Biochemist: What is the target?

Structural biologist: A cupin type-2 domain-containing protein from an unclassified Acidobacteriota, possibly just one domain of it. The site spans strands, helices and loops, mixing charged and hydrophobic side chains. All structures and binding outcomes here are computed, and none is measured.

Biochemist: The binder is an antibody Fv, numbered sequentially along each chain.

Target: MMLLMRIDRWDVRRDGPLSEAALQRKLQALGYQVTARTYSSGSASPTCTDSKERIEAVVHGLVKVSIDGEAAILTAGDVVYVPRGAVRRVEVVGTNSAHCLEAVYQTDEDEVA

Starting design: VH: EVQLVESGGGLVQPGGSLRLSCAASGFYISNYWIHWVRQAPGKGLEWVAGIGGSGGITYYADSVKGRFTISADTSKNTAYLQMNSLRAEDTAVYYCARITRGKFNGFAYWGQGTLVTVSS VL: DIQMTQSPSSLSASVGDRVTITCRASQDVSFLVAWYQQKPGKAPKLLISWDNELQSGVPSRFSGSGSGTDFTLTISSLQPEDFATYYCQQYYSFPYTFGQGTKVEIK

Co-folded model of the target and the binder:
Amino acid sequence: MMLLMRIDRWDVRRDGPLSEAALQRKLQALGYQVTARTYSSGSASPTCTDSKERIEAVVHGLVKVSIDGEAAILTAGDVVYVPRGAVRRVEVVGTNSAHCLEAVYQTDEDEVA
Amino acid sequence: EVQLVESGGGLVQPGGSLRLSCAASGFYISNYWIHWVRQAPGKGLEWVAGIGGSGGITYYADSVKGRFTISADTSKNTAYLQMNSLRAEDTAVYYCARITRGKFNGFAYWGQGTLVTVSS
Amino acid sequence: DIQMTQSPSSLSASVGDRVTITCRASQDVSFLVAWYQQKPGKAPKLLISWDNELQSGVPSRFSGSGSGTDFTLTISSLQPEDFATYYCQQYYSFPYTFGQGTKVEIK
Repeated sequence: MMLLMRIDRWDVRRDGPLSEAALQRKLQALGYQVTARTYSSGSASPTCTDSKERIEAVVHGLVKVSIDGEAAILTAGDVVYVPRGAVRRVEVVGTNSAHCLEAVYQTDEDEVA
Repeated sequence: EVQLVESGGGLVQPGGSLRLSCAASGFYISNYWIHWVRQAPGKGLEWVAGIGGSGGITYYADSVKGRFTISADTSKNTAYLQMNSLRAEDTAVYYCARITRGKFNGFAYWGQGTLVTVSS
Repeated sequence: DIQMTQSPSSLSASVGDRVTITCRASQDVSFLVAWYQQKPGKAPKLLISWDNELQSGVPSRFSGSGSGTDFTLTISSLQPEDFATYYCQQYYSFPYTFGQGTKVEIK
């Protein structure tokens, strides 16, 4: 598998009714800390890299997510996995805002207790 | 170095109780999900319970729900599995395991296991 | 609950053989499958997670592939140390579930 983005799409038969709470619970079960973010129409995140892997998940709206030169359009219920160190950008598409969940690990390194 | 050490296994009668401990070193358990996975003699792996998240979120396999309680004591950096109303089918080696990270959420770190035998 | 069904339950192969183990999920689990190796008397060892991500220190002869419901673990050239039982596991949703195991024996 080369540079293909891995996208999970919500399926109500598999996943039940879509909601922000349901999507958040699914991400939390994978060990992420989840925060909500709303993007204004016409806005985009800075292009950035992150030392932690993360997830971009769309609750509503339409966004273009770019990861290491590949891009996809995401909408409600779509989840994309962003590898550690990947170059990432999120851009709102169309005239409506987008509401997303961003998930990140709390820590990448261990510390002796 | 990440280590997990289970203890508390032994022989117990049906209907009895036992508490397993998973002592962690090399990381803070408050930062990770900790899981219990068991393996009956000669059988495959069965996930039992998990604890994690900022509020100590817990999940259980249906086979143990209502009888087992997973918990953690962050001051001792130790997770616990309280097993009540034990049955013969609970006989197994019990492992504690820690996930890696996020979507790579395999169990990368395992203890050596502790044997629980439920027998009259 | 999501059932994971492995095939075959056991196999015998010679050193140098290509070995393929399959795992079928009863529901779509996306890419959220891990593979473990277990030798007698020892804890399982994580080989692969996220369908095809090889863990650090695992030999490159191990590979994973698949998505959705059908997943494959491949050993490209079987070595004597690969005698073990192999398990797939979904971590898409609780309860997490494992396949029943595939015992690989060296001829």

What does heavy Lys103→His / light Asn52→Asp do?

Structural biologist: It is predicted to weaken binding. Lys103 forms a salt bridge with target Glu53, while Asn52 only grazes target Arg6. Losing that bridge might matter, but the variant has no reliable pose to check.

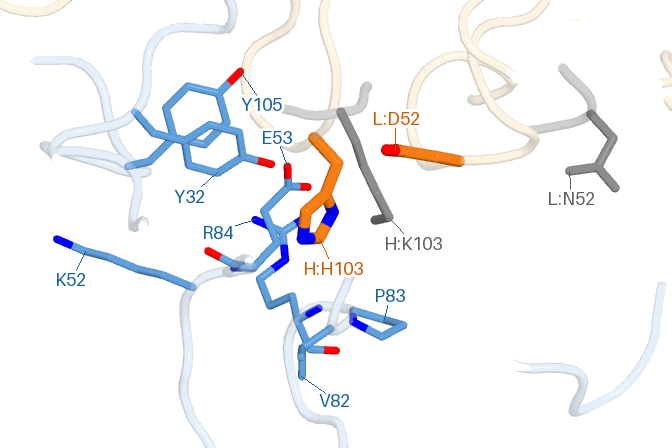
Heavy Lys103→His / light Asn52→Asp laid onto the earlier pose near target Glu53 and Arg84, with old side chains gray, new ones orange and target residues blue. Dashes in these pictures mark polar contacts in a single prediction; a bond that most other predictions lack is treated as absent in the text.

Biochemist: And heavy Arg101→Met / light Asp51→Thr?

Structural biologist: Predicted affinity decreases. Arg101 lies against target Tyr105 and Asp108, and Asp51 pairs with target Arg6. Both charges go, and the model cannot place the variant confidently, so the cause is unclear.

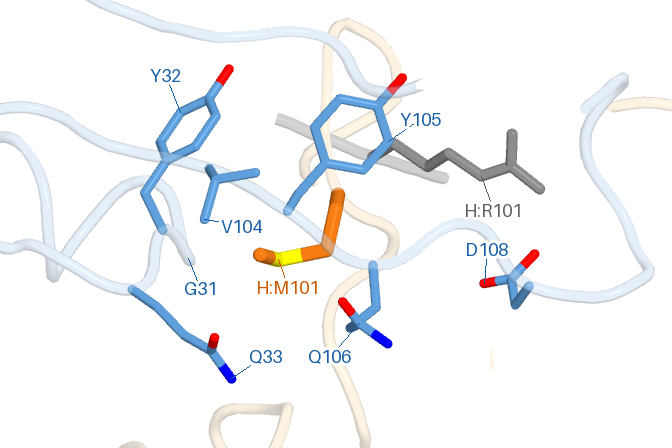
Heavy Arg101→Met near target Tyr105 and Asp108.

Biochemist: What about heavy Asn105→Pro / light Tyr92→Arg?

Structural biologist: This is predicted to bind better and becomes the working design. Tyr92 hydrogen-bonds to target Arg14, Asp15 and Lys26; Arg92 instead bridges target Asp8 and Asp15, despite the positive charges nearby. Pro105 rests on target Leu30 and Tyr32, where asparagine made little contact. The pose also shifts, so neither swap gets sole credit.

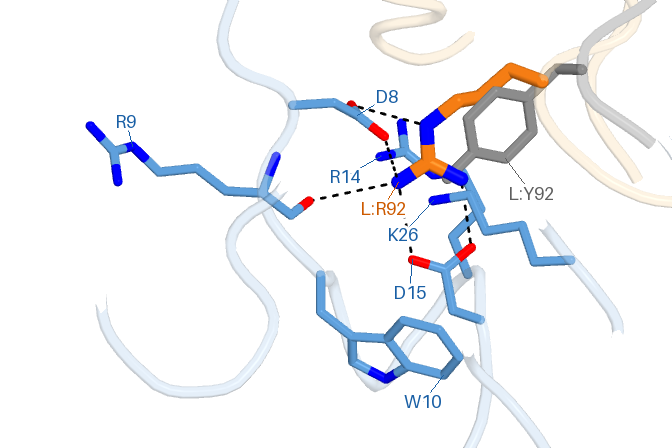
Light Tyr92→Arg among target Asp8, Arg14, Asp15 and Lys26.

Biochemist: Heavy Phe104→Gly?

Structural biologist: Predicted affinity increases greatly, and the swap is kept. The ring's packing against target Glu53 and Tyr81 disappears, but heavy Gly102 gains a backbone hydrogen bond to target Arg84, and heavy Arg101 regains target Tyr105. Less bulk or more backbone freedom probably lets the loop settle.

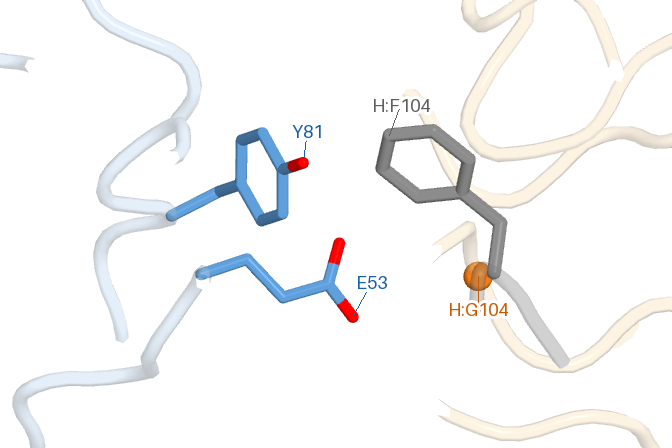
Heavy Phe104→Gly beside target Glu53 and Tyr81.

Biochemist: How does light Asp28→Trp / light Phe31→Ser fare?

Structural biologist: It is far less likely to bind, by the model, and has no dependable pose. Asp28 makes a backbone hydrogen bond with target Arg14, and Phe31 covers target Arg6, Ile7 and Tyr81. Serine probably cannot fill that space, though tryptophan may contribute too.

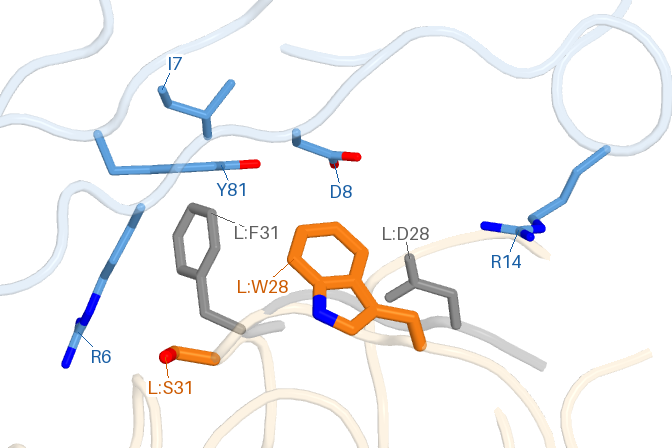
Light Asp28→Trp / light Phe31→Ser near target Arg6, Ile7, Arg14 and Tyr81.

Biochemist: And heavy Arg98→Phe / light Asp28→Tyr?

Structural biologist: That is expected to hurt binding. Heavy 98 has no stable target contact either way. Tyr28 gives up the bond to target Arg14 and merely brushes Ile7 and Asp8. Both variants with an aromatic at light 28 fare worse, though neither isolates it.

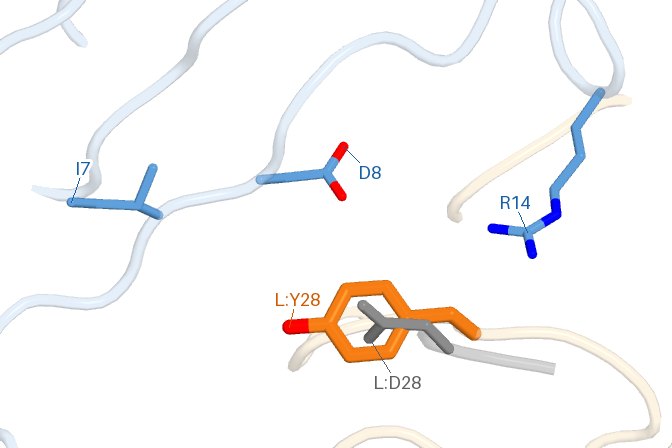
Light Asp28→Tyr near target Ile7, Asp8 and Arg14.

Biochemist: What happens with heavy Pro105→Asn / light Phe94→Pro?

Structural biologist: It is predicted to bind far worse. Asn105 hydrogen-bonds to target Tyr32 and Tyr105 but abandons Leu30, while Pro94 loses phenylalanine's contact with target Ala29. The new polar bonds apparently cannot replace that hydrophobic packing.

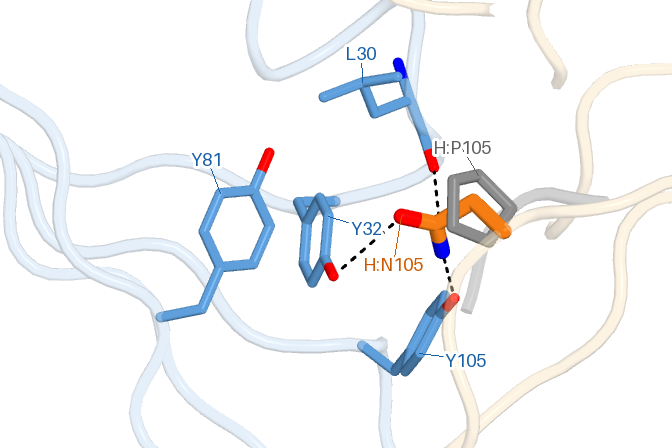
Heavy Pro105→Asn near target Leu30, Tyr32 and Tyr105.

Biochemist: Heavy Gly104→Ala / light Leu32→Lys?

Structural biologist: Predicted affinity decreases sharply, and no trustworthy pose emerges. Leu32 sits against target Asp8 and Leu30, so lysine would put a charge by a hydrophobic residue and near target Lys26. Alanine might also constrain the heavy loop, where glycine just skims target Glu53.

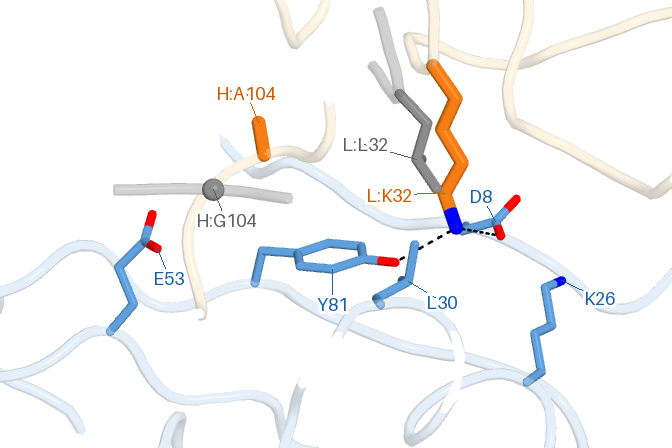
Light Leu32→Lys / heavy Gly104→Ala near target Asp8, Lys26, Leu30 and Glu53.

Biochemist: What about light Asp51→Asn / light Phe94→Leu?

Structural biologist: They are predicted to weaken binding greatly. Neutral Asn51 loses the salt bridge to target Arg6, and Leu94 hardly reaches target Ala29, which the ring covered. Either loss could be responsible.

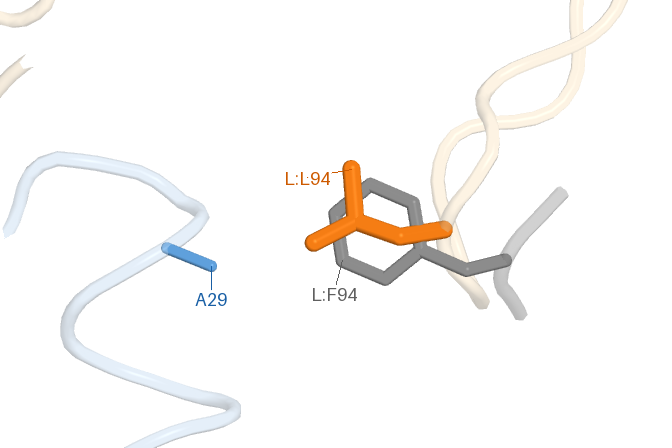
Light Phe94→Leu beside target Ala29.

Biochemist: And heavy Lys103→Arg / light Phe94→Tyr?

Structural biologist: Predicted affinity is about the same, so the working design stays. Tyr94 preserves the packing on target Ala29 and hydrogen-bonds to its backbone, suggesting that a ring suits this spot. Arg103 brings its charge near target Arg84, which lysine only grazed.

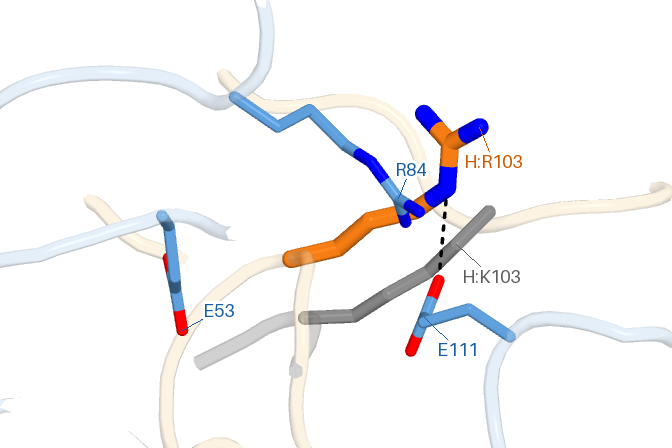
Heavy Lys103→Arg near target Glu53 and Arg84.

Biochemist: Heavy Gly102→Asp?

Structural biologist: It is expected to make little difference and is not kept. A salt bridge to target Arg84 replaces the backbone hydrogen bond, perhaps an even trade.

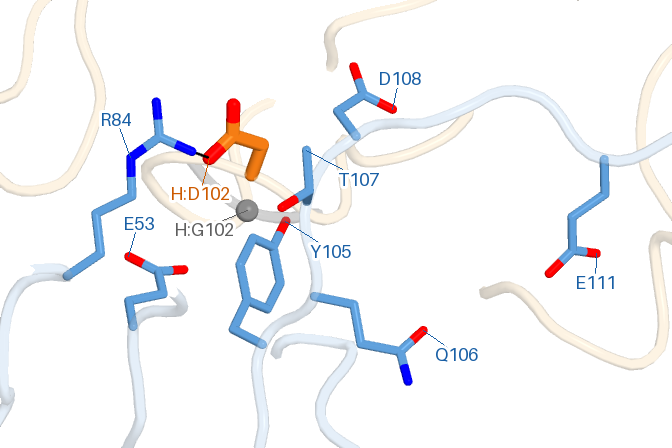
Heavy Gly102→Asp near target Glu53 and Arg84.

Biochemist: How about heavy Thr100→Arg / light Phe31→Asp?

Structural biologist: The pair is far less likely to bind, by the model, with no settled pose. Thr100 has no lasting target contact, but Phe31 lies across target Arg6, Ile7 and Tyr81. As with serine, losing the ring is a plausible cause, though again not isolated.

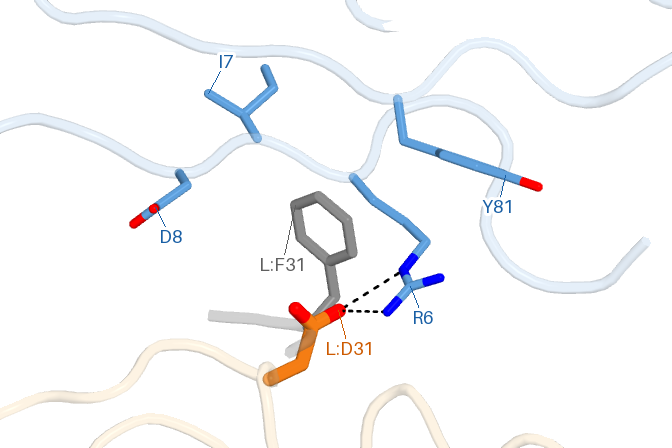
Light Phe31→Asp near target Arg6, Ile7 and Tyr81.

Biochemist: And heavy Tyr28→Thr / light Ser93→Glu?

Structural biologist: They are predicted to strengthen binding, and both enter the working design. Where serine scarcely reached, Glu93 bridges target Arg14, despite target Asp15 nearby. Heavy 28 makes no stable contact before or after, so the bridge is the likelier explanation. Light Asp51 loses its bridge to target Arg6, which therefore seems dispensable here.

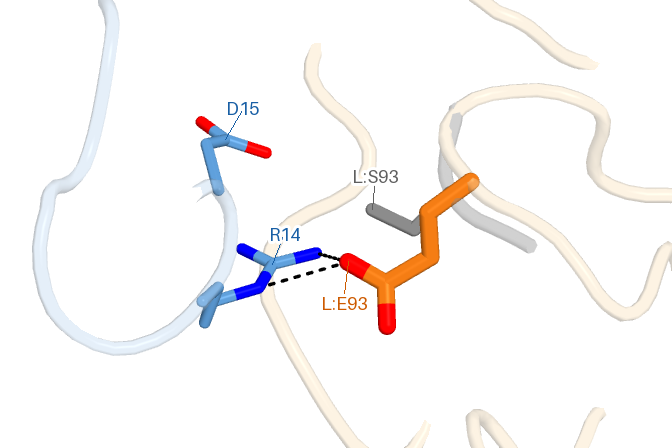
Light Ser93→Glu beside target Arg14 and Asp15.

Biochemist: What does heavy Lys103→His do alone?

Structural biologist: Predicted affinity barely moves, so lysine stays. Histidine packs against target Arg84 and hydrogen-bonds to it. Lysine no longer bridges target Glu53 in this pose, so there may be little to lose.

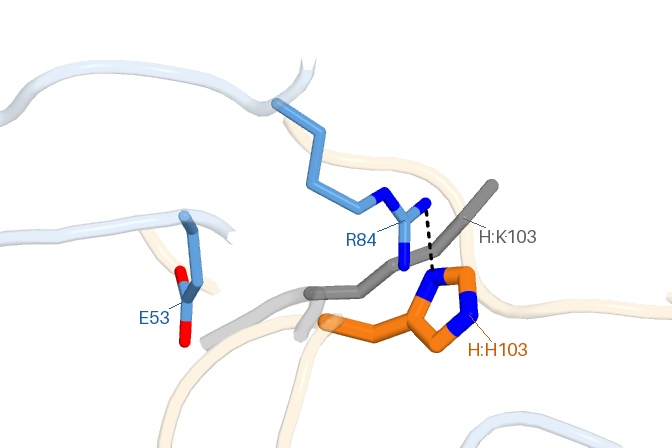
Heavy Lys103→His near target Glu53 and Arg84.

Biochemist: Heavy Arg101→Gly?

Structural biologist: It is predicted to bind about as well and is not adopted. Arginine bonds to the backbone of target Gly31 and leans on Tyr105, while glycine makes only glancing contacts. The arginine apparently contributes little overall.

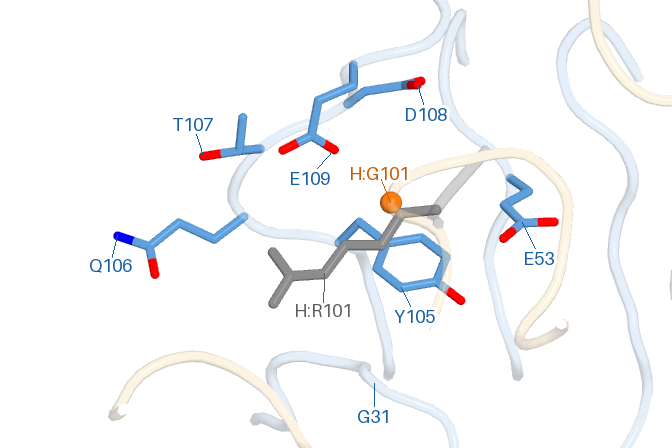
Heavy Arg101→Gly near target Gly31, Tyr105 and Asp108.

Biochemist: And light Asn52→Asp / light Glu53→Ile?

Structural biologist: No real change is expected, and neither is kept. Asp52 turns a hydrogen bond with target Arg6 into a salt bridge, while Ile53, like the glutamate, only brushes target Tyr81. Moving the negative charge one position may simply balance out.

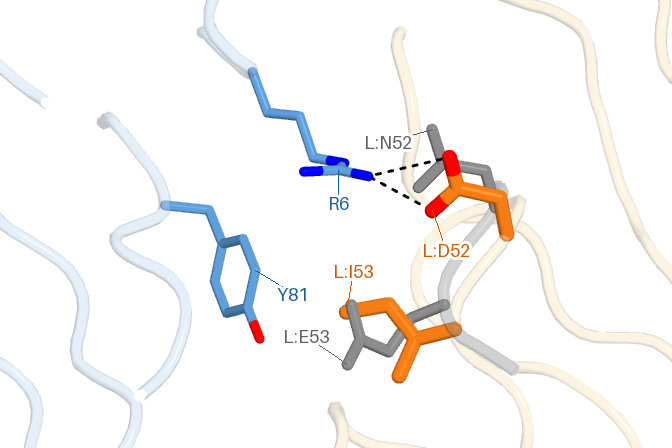
Light Asn52→Asp / light Glu53→Ile near target Arg6 and Tyr81.

Biochemist: What about heavy Gly102→Asp / light Leu32→Phe?

Structural biologist: Predicted affinity increases, and both are carried forward. Phe32 keeps leucine's contacts with target Asp8 and Leu30 and adds Lys26. Asp102 bridges target Arg84, this time retaining the backbone bond. Aspartate alone made little difference earlier, which points toward the larger ring, but the background has changed and they may cooperate.

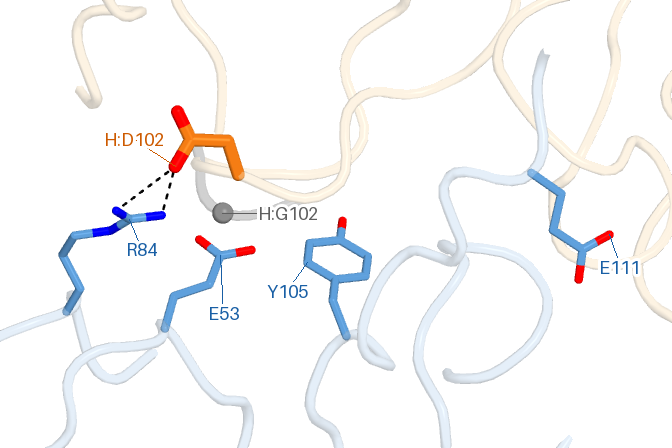
Heavy Gly102→Asp near target Arg84 and Tyr105.

Biochemist: Heavy Tyr32→Phe / light Asn52→His?

Structural biologist: Predicted binding is essentially unchanged, so the working design stands. Without the hydroxyl, heavy 32 loses its hydrogen bond to target Asp108. His52 keeps the bond to target Arg6 and adds packing, while light Glu53 loses its bridge to that arginine. These effects may be small or may cancel.

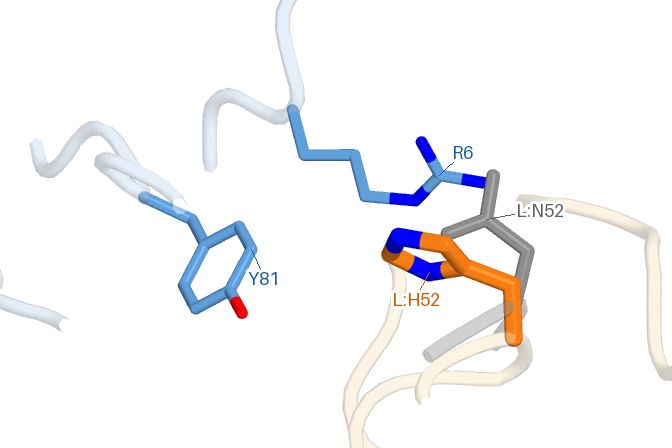
Light Asn52→His near target Arg6 and Tyr81.

Biochemist: Which design comes out best?

Structural biologist: The one carrying heavy Tyr28→Thr / Gly102→Asp / Phe104→Gly / Asn105→Pro and light Leu32→Phe / Tyr92→Arg / Ser93→Glu. It is predicted to bind far better than the start, with a confidently modelled interface.

Final design: VH: EVQLVESGGGLVQPGGSLRLSCAASGFTISNYWIHWVRQAPGKGLEWVAGIGGSGGITYYADSVKGRFTISADTSKNTAYLQMNSLRAEDTAVYYCARITRDKGPGFAYWGQGTLVTVSS VL: DIQMTQSPSSLSASVGDRVTITCRASQDVSFFVAWYQQKPGKAPKLLISWDNELQSGVPSRFSGSGSGTDFTLTISSLQPEDFATYYCQQYREFPYTFGQGTKVEIK

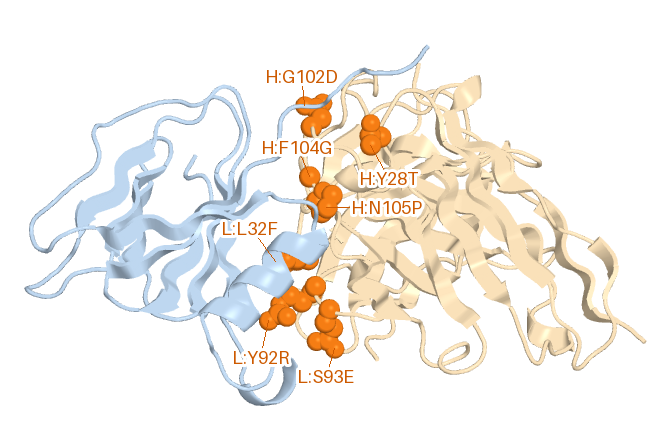
The whole final complex, with the target pale blue, the binder pale orange and side chains that differ from the start as orange spheres.

Biochemist: So what does this target want from a binder?

Structural biologist: The predictions favor hydrophobic cover for target Ala29 and Leu30, from an aromatic at light 94, phenylalanine at light 32 and proline at heavy 105, plus light Phe31 over target Arg6, Ile7 and Tyr81. They also favor matched charges: light Arg92 for target Asp8 and Asp15, light Glu93 for Arg14 and, less certainly, heavy Asp102 for Arg84. Glycine at heavy 104 is the clearest single gain, while heavy 101 and 103 and light 52 seem tolerant in the later designs.

The predictions argue against bulk at heavy 104 and, on the evidence of paired swaps only, against aromatics at light 28, small polar residues at light 31, lysine at light 32 and losing the aromatic ring at light 94.